Substitutions in an antibody Fv against a bacterial STAS/SEC14 domain-containing protein

The target is a bacterial STAS/SEC14 domain-containing protein: MKIIQLSYGTIILLEENIAEVIINEGVVMDIAMIDHYHDVLKSNLKAPFSLLINKKFSYTYDFYAQRNLATLKEIVAMAVVAYNKMASMSTEVLEKLPRPTEWHLKIFSDREEALKWLRHEQEAHDNKKD

The starting Fv, numbered sequentially along each chain, is: VH: EVQLVQSGAEVKKPGSSVKVSCKASGGTFRKYAYSWVRQAPGQGLEWMGVIIPIPGTANYAQKFQGRVTITADESTSTAYMELSSLRSEDTAVYYCARPPSEFALSNSLVYWGQGTLVTVSS VL: NFMLTQPHSVSESPGKTVTISCTRSSGSDIIVLVQWYQQRPGSAPTTVIYDDDERPSGVPDRFSGSIDSSSNSASLTISGLKTEDEADYYCQSSDIYEPYAVFGGGTKLTVL

Predicted structure:
């Protein structure tokens, strides 16, 4: 299991095509951080890949970051783990923002259930390509 | 070329404060985290804390919480470490260091300053 | 809060291979994000391994790093040992979630 520790968060390579993402407490993600984050994902994961977004800490996105987040076509699915109502509601707001790509996203309160769903979605996608 | 150039040696009295500077070159200053590590005579390396320039937050080792302040000045490309309420056991060489890449966390300390000796004489 | 334990000293002859261990305290999370620093007397530390097994530019490939998850430890291995490798060696690791670091106590390498 490889871990990429960044100034704004941590990326854990759970599998060759699945990463867990944990953004640090109090971070406001801007477009430069989003661009770097996307480059890290593409450079370290076998495309197409899925993301476990673990909202362990409170963080936000600036206006431009919100609209550019997770716009990579390489993304199969995103499971978001939210441990309180504010995290769930902010995720729902982000999901509704207009983007060039549509998110395949589901919100969970339990990490292990989120990871189980995410693995299933990744496997289902890989099997369709066979 | 990456360089971290620190301020010169200081002699301080117990109870006073010291502020060590670390001027950085070779990269965009605001995109790197800067860490401070010290070494007392005959002792090992001790991590003190880190400044992450975006959003400008600092994190400190518990041992130094309340006595250390780590800051950064983008206009001069300089990081600072200030240690207050000095004691004789604070006599050490103080180093600044940074990681090799943008957005990397300070824990991957590839580039080191030359060190600043701070002597706290009683 | 965790601790990293290193042997106080190790010695070996020129041309041989030495391994320096770094063990994270029991009851803690797994050891991750390990760096190794070399320090000669009177000099600033220099990095010989970062991110578990990566070498900075200019560090010879006879220096290698590894992780053993089963023993919760990291190792620095120096092959083809040279007298110039005589130095103090420190490991460093951090928590996954928090931006703080811990150094091991250091190991004095003697090349005889």
């Amino acid at each position: 299991m490889k871990i990429i520790q960044l100034s704004y968060g941590t990326i854990i390579l759970l599998e060759e095509n699945i990463a867990e993402v944990i953004i640090n407490e109090g971070v406001v993600m801007d477009i430069a951080m989003i661009d770097h984050y996307h480059d890290v994902l593409k450079s370290n994961l076998k495309a197409p890949f899925s993301l476990l977004i673990n909202k362990k800490f409170s963080y936000t996105y600036d206006f431009y970051a919100q609209r550019n987040l997770a716009t990579l076509k390489e993304i199969v699915a995103m499971a978001v783990v939210a441990y309180n109502k504010m995290a769930s509601m902010s995720t729902e707001v982000l999901e509704k923002l207009p983007r060039p790509t549509e998110w395949h996203l589901k919100i969970f309160s339990d990490r292990e259930e989120a990871l189980k769903w995410l693995r299933h979605e990744q496997e289902a996608h890989d099997n369709k390509k066979d | 070329e990456v360089q971290l150039v620190q301020s010169g040696a200081e002699v301080k009295k117990p109870g006073s404060s010291v502020k060590v500077s670390c001027k950085a070159s070779g990269g965009t200053f605001r995109k790197y985290a800067y860490s401070w590590v010290r070494q007392a005579p005959g002792q090992g390396l001790e991590w003190m804390g880190v400044i992450i320039p975006i959003p400008g937050t600092a994190n400190y080792a518990q041992k130094f919480q309340g006595r250390v302040t780590i800051t950064a000045d983008e206009s001069t490309s300089t990081a600072y470490m200030e240690l207050s309420s000095l004691r004789s056991e604070d006599t050490a060489v103080y180093y600044c260091a940074r990681p090799p890449s943008e957005f990397a966390l300070s824990n991957s300390l590839v580039y080191w300053g030359q060190g600043t000796l701070v002597t706290v004489s009683s | 809060n965790f601790m990293l334990t290193q042997p106080h000293s190790v010695s070996e002859s020129p041309g041989k291979t030495v391994t320096i261990s770094c063990t994270r305290s029991s009851g803690s999370d797994i050891i991750v994000l390990v760096q190794w620093y070399q320090q000669r007397p009177g000099s600033a530390p220099t990095t010989v391994i970062y991110d578990d097994d990566e070498r900075p530019s200019g560090v010879p490939d006879r220096f290698s790093g590894s992780i053993d998850s089963s023993s919760n430890s990291a190792s620095l291995t120096i092959s083809g040992l040279k007298t110039e490798d005589e130095a103090d060696y420190y490991c460093q690791s951090s928590d996954i979630y928090e931006p703080y670091a811990v150094f091991g106590g250091g190991t004095k390498l003697t090349v005889l």

All structures and effects on binding here are estimates from structure prediction, not measurements.

The first variant, with heavy-chain I54T and N107L and light-chain L33D, looks like a large step backward in predicted binding. In the starting design, our initial template, heavy-chain I54 rests against target M33, light-chain L33 lies against target I3 and Q5, and heavy-chain N107 grazes target Q5. The variant cannot be placed reliably on the target. A charge beside hydrophobic target I3 may be costly, but the three effects cannot be separated.

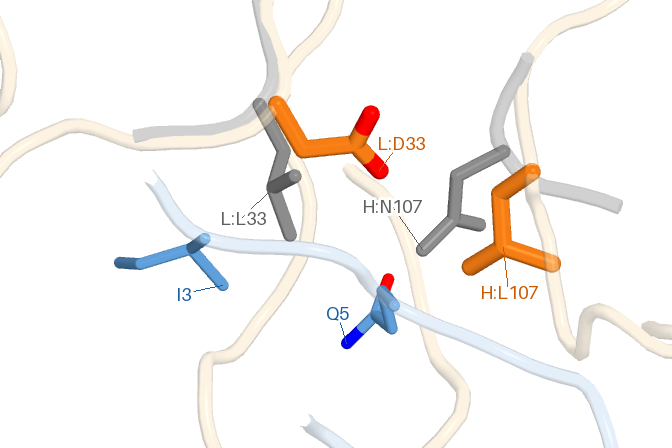
Light-chain L33D and heavy-chain N107L are overlaid on the template's pose near target I3 and Q5, with old side chains gray, new ones orange and target residues blue. These views use one predicted model apiece and draw its polar contacts as dashes; only those that persist from model to model count as bonds in the text.

With heavy-chain S106I alone, modelled binding trails far behind the template's. This CDR-H3 serine has no lasting contact with the target, and the isoleucine variant has no dependable docked structure, so the contacts do not explain the loss.

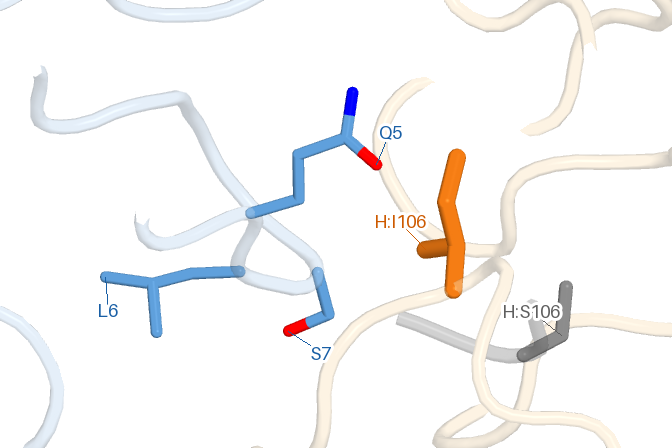
Heavy-chain S106I is shown with target Q5, L6 and S7.

The variant with heavy-chain A58T and light-chain V34Y and I96V is expected to bind far less avidly than the template. Only light-chain I96 originally holds the target, touching I3 and hydrogen bonding through its backbone to Q5. Valine may reach less well, but the variant's placement is uncertain, and the other substitutions could disturb the loops.

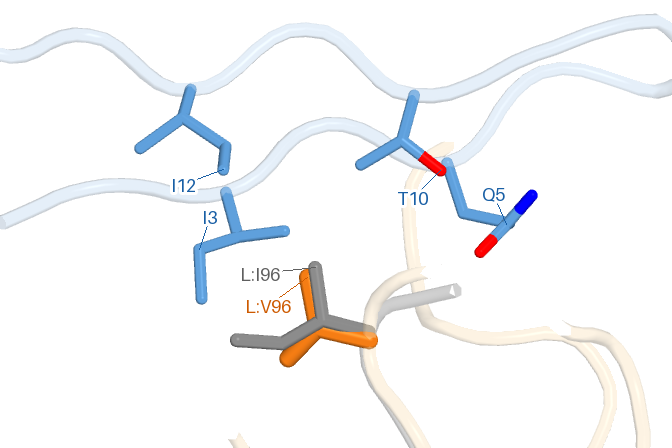
Light-chain I96V is shown with target I3, Q5, T10 and I12.

Combining heavy-chain Y34R and N107L with light-chain L33Y loses much predicted affinity. Heavy-chain Y34 has no steady target contact, while the other two positions border target Q5. No convincing complex emerges. Tyrosine might crowd the space that leucine fills beside target I3, though it is not tested alone.

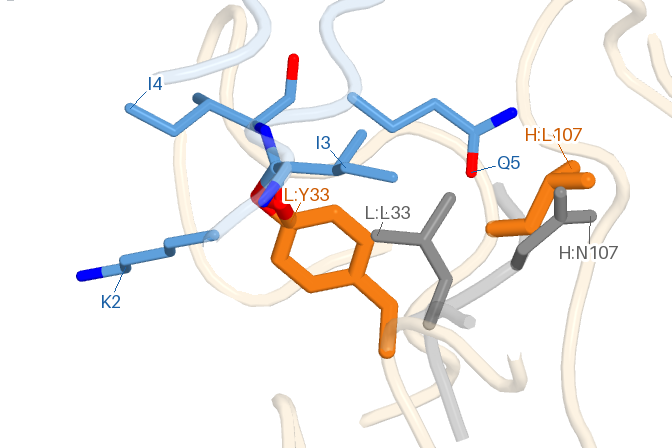
Light-chain L33Y and heavy-chain N107L appear with target K2, I3, I4 and Q5.

Heavy-chain I52L looks like a step backward in the prediction. The isoleucine, in CDR-H2, sits against target S7, whereas the leucine variant finds no clear orientation. The two side chains match in size, which suggests that the position of the branch matters.

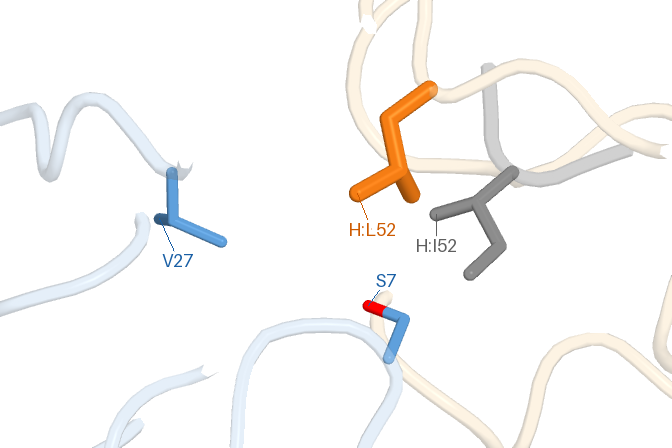
Heavy-chain I52L is shown with target S7 and V27.

With heavy-chain I54M and E102N and light-chain V32R, computed binding falls short of the template's. The original residues respectively lean on target M33, brush H36 and cover I3, and their replacements cannot be located with confidence. Arginine seems a poor partner for hydrophobic target I3, but any of the three could be responsible.

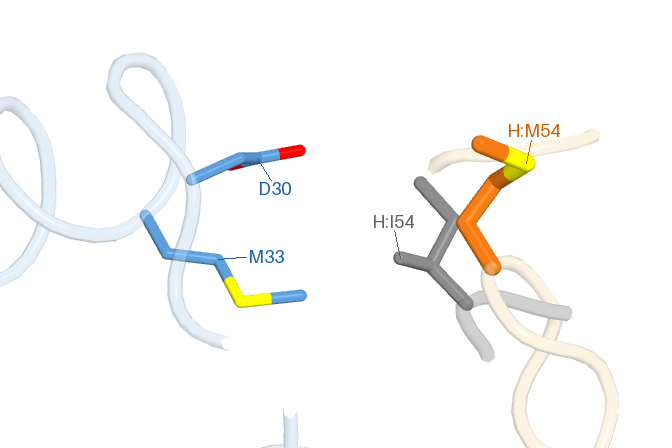
Heavy-chain I54M is overlaid on the template's pose near target D30 and M33.

The variant with heavy-chain I54K and L105G and light-chain S94G is predicted to bind far more avidly, and it becomes the template. Heavy-chain K54 keeps the contact with target M33 and adds a salt bridge to D30, as suits a long aliphatic chain with a charged tip. Heavy-chain G105 gives up leucine's packing against target Q5 and L6 but retains the backbone hydrogen bond with Q5.

Nearby, the backbones of heavy-chain E102 and A104 gain hydrogen bonds to target S7, so removing bulk may let CDR-H3 settle closer. Light-chain position 94 makes no steady target contact before or after. The credit belongs to the three substitutions together.

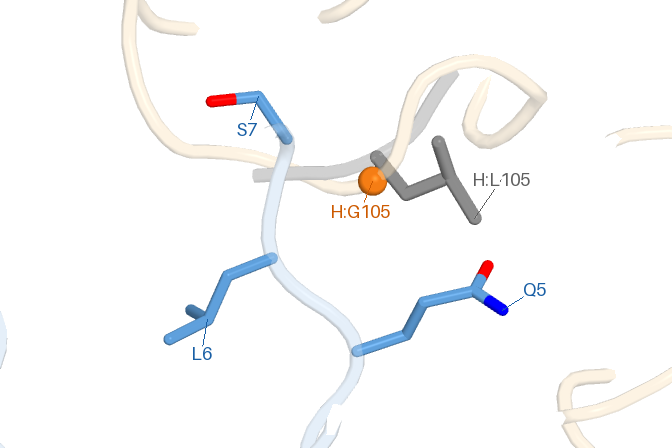
Heavy-chain L105G is shown with target Q5, L6 and S7.

Adding heavy-chain K54S and light-chain L33D and I96G sharply lowers predicted affinity. Serine cannot form the salt bridge to target D30, and both light-chain substitutions remove hydrophobic side chains from target I3. These are plausible costs, although there is no trustworthy complex to inspect.

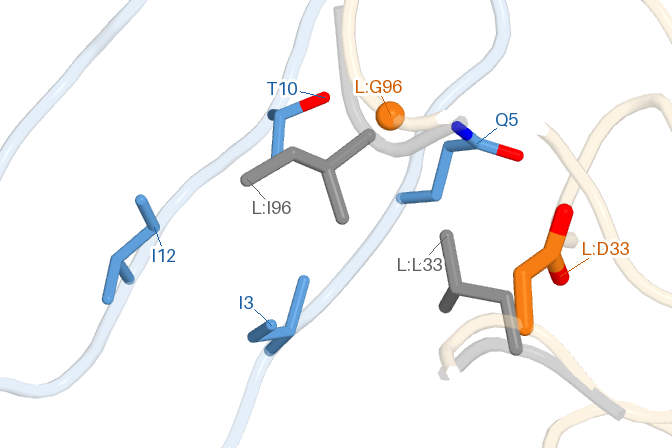
Light-chain I96G and L33D are overlaid on the template's pose near target I3, Q5, T10 and I12.

The variant with heavy-chain P55F and G105L and light-chain V32K looks like a major setback in modelled binding. In the template, the proline touches target G26, the glycine pairs with the backbone of Q5, and the valine covers I3. The new arrangement is unresolved. Added bulk in the heavy-chain loops and a charge beside target I3 could both contribute.

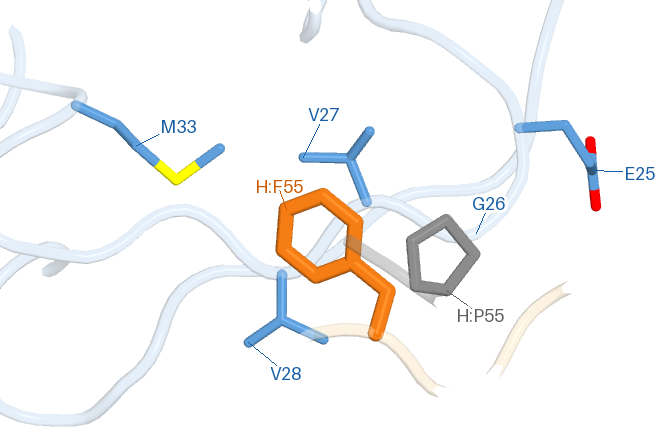
Heavy-chain P55F appears with target E25, G26, V27, V28 and M33.

With heavy-chain K54I, G105S and S106I, predicted binding surpasses the template's, and all three are carried forward. The Fv shifts on the target. Heavy-chain I54 gives up the salt bridge but lies against target M33 and H36, with its backbone bonded to S7. Heavy-chain S105 hydrogen bonds to the backbone of target I3 and Q5. Heavy-chain I106 takes over the backbone pairing with target Q5 and rests on L6 and S7.

Elsewhere, heavy-chain P55 moves from target G26 to M33. Heavy-chain E102 and F103 release their bonds to target S7, with E102 now bonding to target H36. Recall that S106I alone was strongly unfavorable. Isoleucine may need a small neighbor at position 105 and the shifted pose, so a substitution has to be judged in its context.

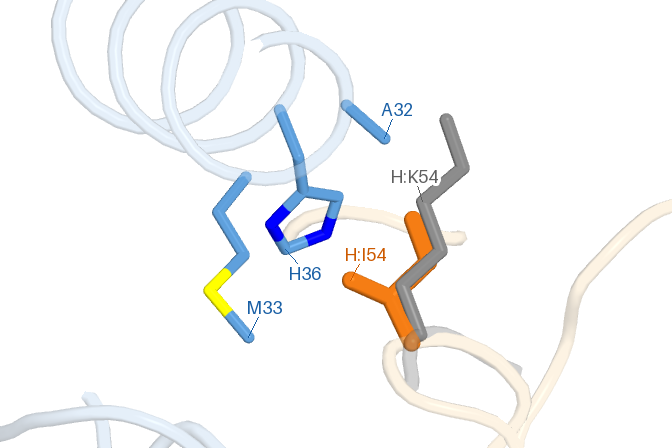
Heavy-chain K54I appears with target A32, M33 and H36, with the earlier binder overlaid on the new pose.

The light-chain D95T variant is expected to bind much less avidly than the template. Either residue bonds to target Q5 through its backbone, yet heavy-chain I54 loses its packing against target H36, and heavy-chain I106 against S7. The local contact does not explain this, though aspartate may help shape CDR-L3.

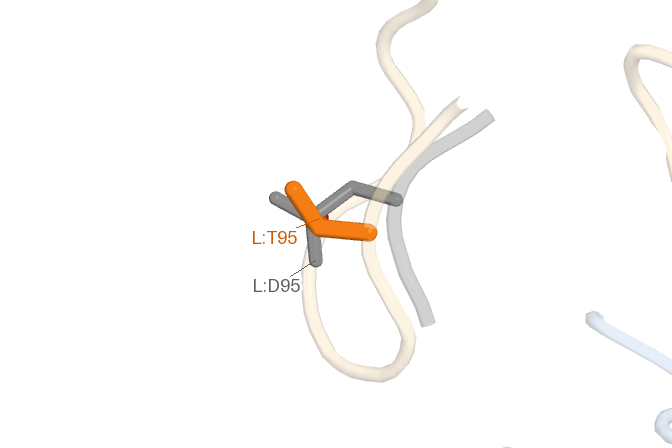
Light-chain D95T is shown, with no target residue close enough to draw.

The heavy-chain N107E variant gains predicted affinity and becomes the template. Asparagine only grazes target Q5, and glutamate has no steady partner on the target. Light-chain P99 now meets target Q5, while light-chain L33 loses its packing there and light-chain I96 its hydrogen bond. The benefit seems indirect, and these exchanges do not clearly account for it.

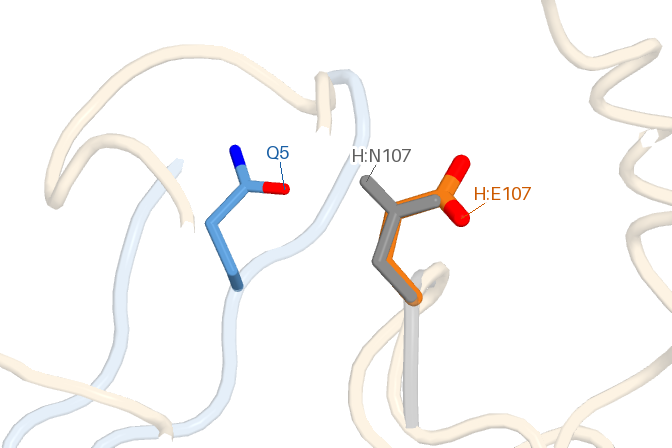
Heavy-chain N107E is shown with target Q5.

Heavy-chain F103V, A104Y and S105L together look like a large step backward in computed binding. In the template, heavy-chain F103 spreads across target H36, D39, V40 and S43 on a helix, while heavy-chain A104 just reaches target I4 and L6. The variant has no reliable placement. Valine would probably cover less of the helix, tyrosine may crowd the strand, and leucine lacks the hydroxyl that bonds to the target backbone.

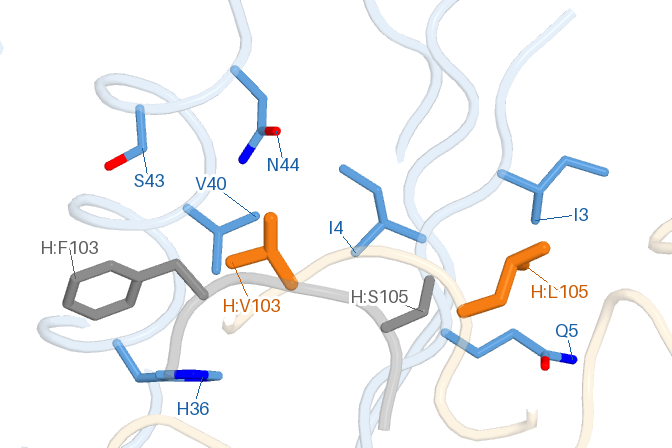
Heavy-chain F103V and S105L appear with target I3, I4, Q5, H36, V40, S43 and N44.

With heavy-chain I54G, modelled binding trails the template's. Glycine merely brushes target A32, giving up isoleucine's contacts with S7, M33 and H36. Heavy-chain I52 and P55 move against target H36, and heavy-chain K31 gains a salt bridge to target D39, but CDR-H3 loses contacts with H36 and S7. The rearrangement apparently cannot make up for the missing side chain.

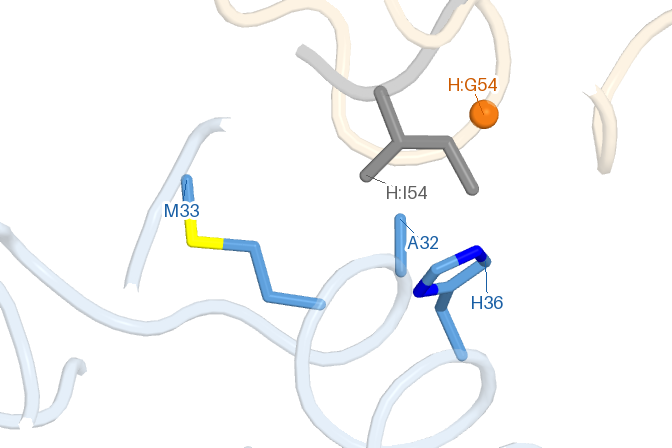
Heavy-chain I54G is shown with target A32, M33 and H36.

The light-chain V32F variant is predicted to bind far less avidly than the template. Phenylalanine still touches target I3, but light-chain I96 loses its hold on target I3 and T10, and light-chain P99 leaves Q5. The larger ring may displace CDR-L3, a cost that new contacts elsewhere with target Q5 and T10 do not seem to repay.

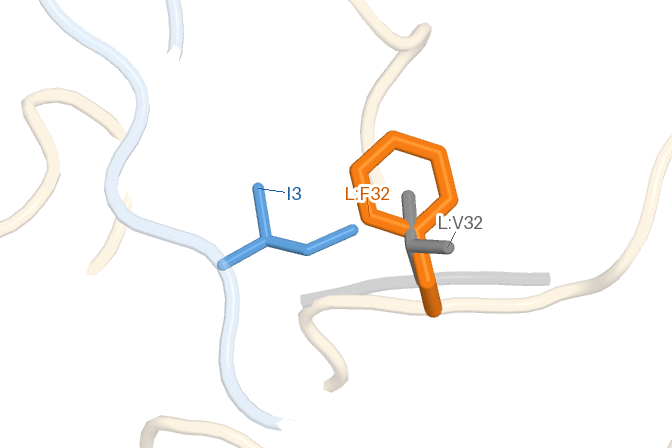
Light-chain V32F is shown with target I3.

The variant with heavy-chain I54S and light-chain V32N and D52T loses a great deal of predicted affinity. Serine only skims target H36, and asparagine only skims I3, where hydrophobic residues had packed. Threonine drops aspartate's faint contact with target M1 and K2, and the salt bridge from light-chain D53 to target K2 disappears. The loss may be spread over all three sites.

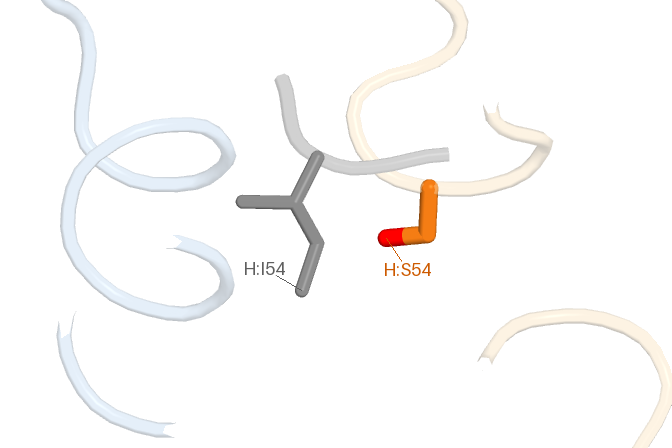
Heavy-chain I54S is shown with the earlier binder overlaid on the new pose and no target residue close enough to draw.

The best design overall carries heavy-chain L105S, S106I and N107E and light-chain S94G, and it is predicted to bind far better than the start: VH: EVQLVQSGAEVKKPGSSVKVSCKASGGTFRKYAYSWVRQAPGQGLEWMGVIIPIPGTANYAQKFQGRVTITADESTSTAYMELSSLRSEDTAVYYCARPPSEFASIESLVYWGQGTLVTVSS VL: NFMLTQPHSVSESPGKTVTISCTRSSGSDIIVLVQWYQQRPGSAPTTVIYDDDERPSGVPDRFSGSIDSSSNSASLTISGLKTEDEADYYCQSGDIYEPYAVFGGGTKLTVL

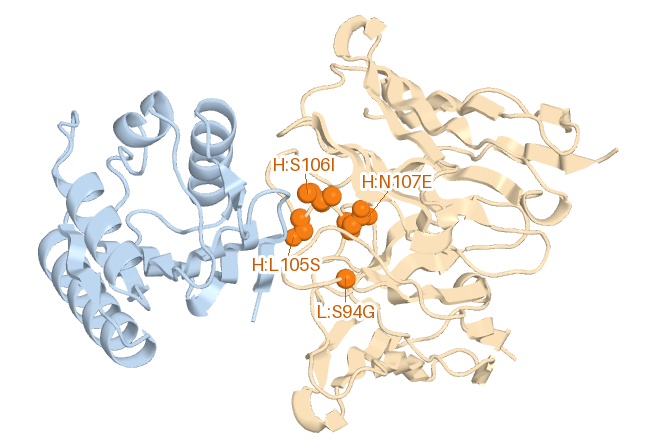
The final complex is shown with the target pale blue, the binder pale orange and side chains that differ from the start as orange spheres.

The predictions favor a binder that holds both the target's N-terminal strand and the helix around H36. Along the strand, they favor a small hydrogen-bonding serine at heavy-chain 105 together with isoleucine at 106, followed by glutamate at 107. Target I3 suits moderately sized aliphatic partners, light-chain V32 and I96. Target K2 pairs with acidic light-chain D53 and E54, while aromatic light-chain Y97 covers target I22, K56 and F57.

On the helix, the favored design places an aromatic ring at heavy-chain 103 and a side chain long enough to reach target M33 at heavy-chain 54. The predictions argue against glycine at heavy-chain 54, leucine at heavy-chain 52, phenylalanine at light-chain 32 and threonine at light-chain 95. Charged or polar residues beside target I3 and bulk at heavy-chain 105 also look unfavorable, although that evidence comes only from combined substitutions.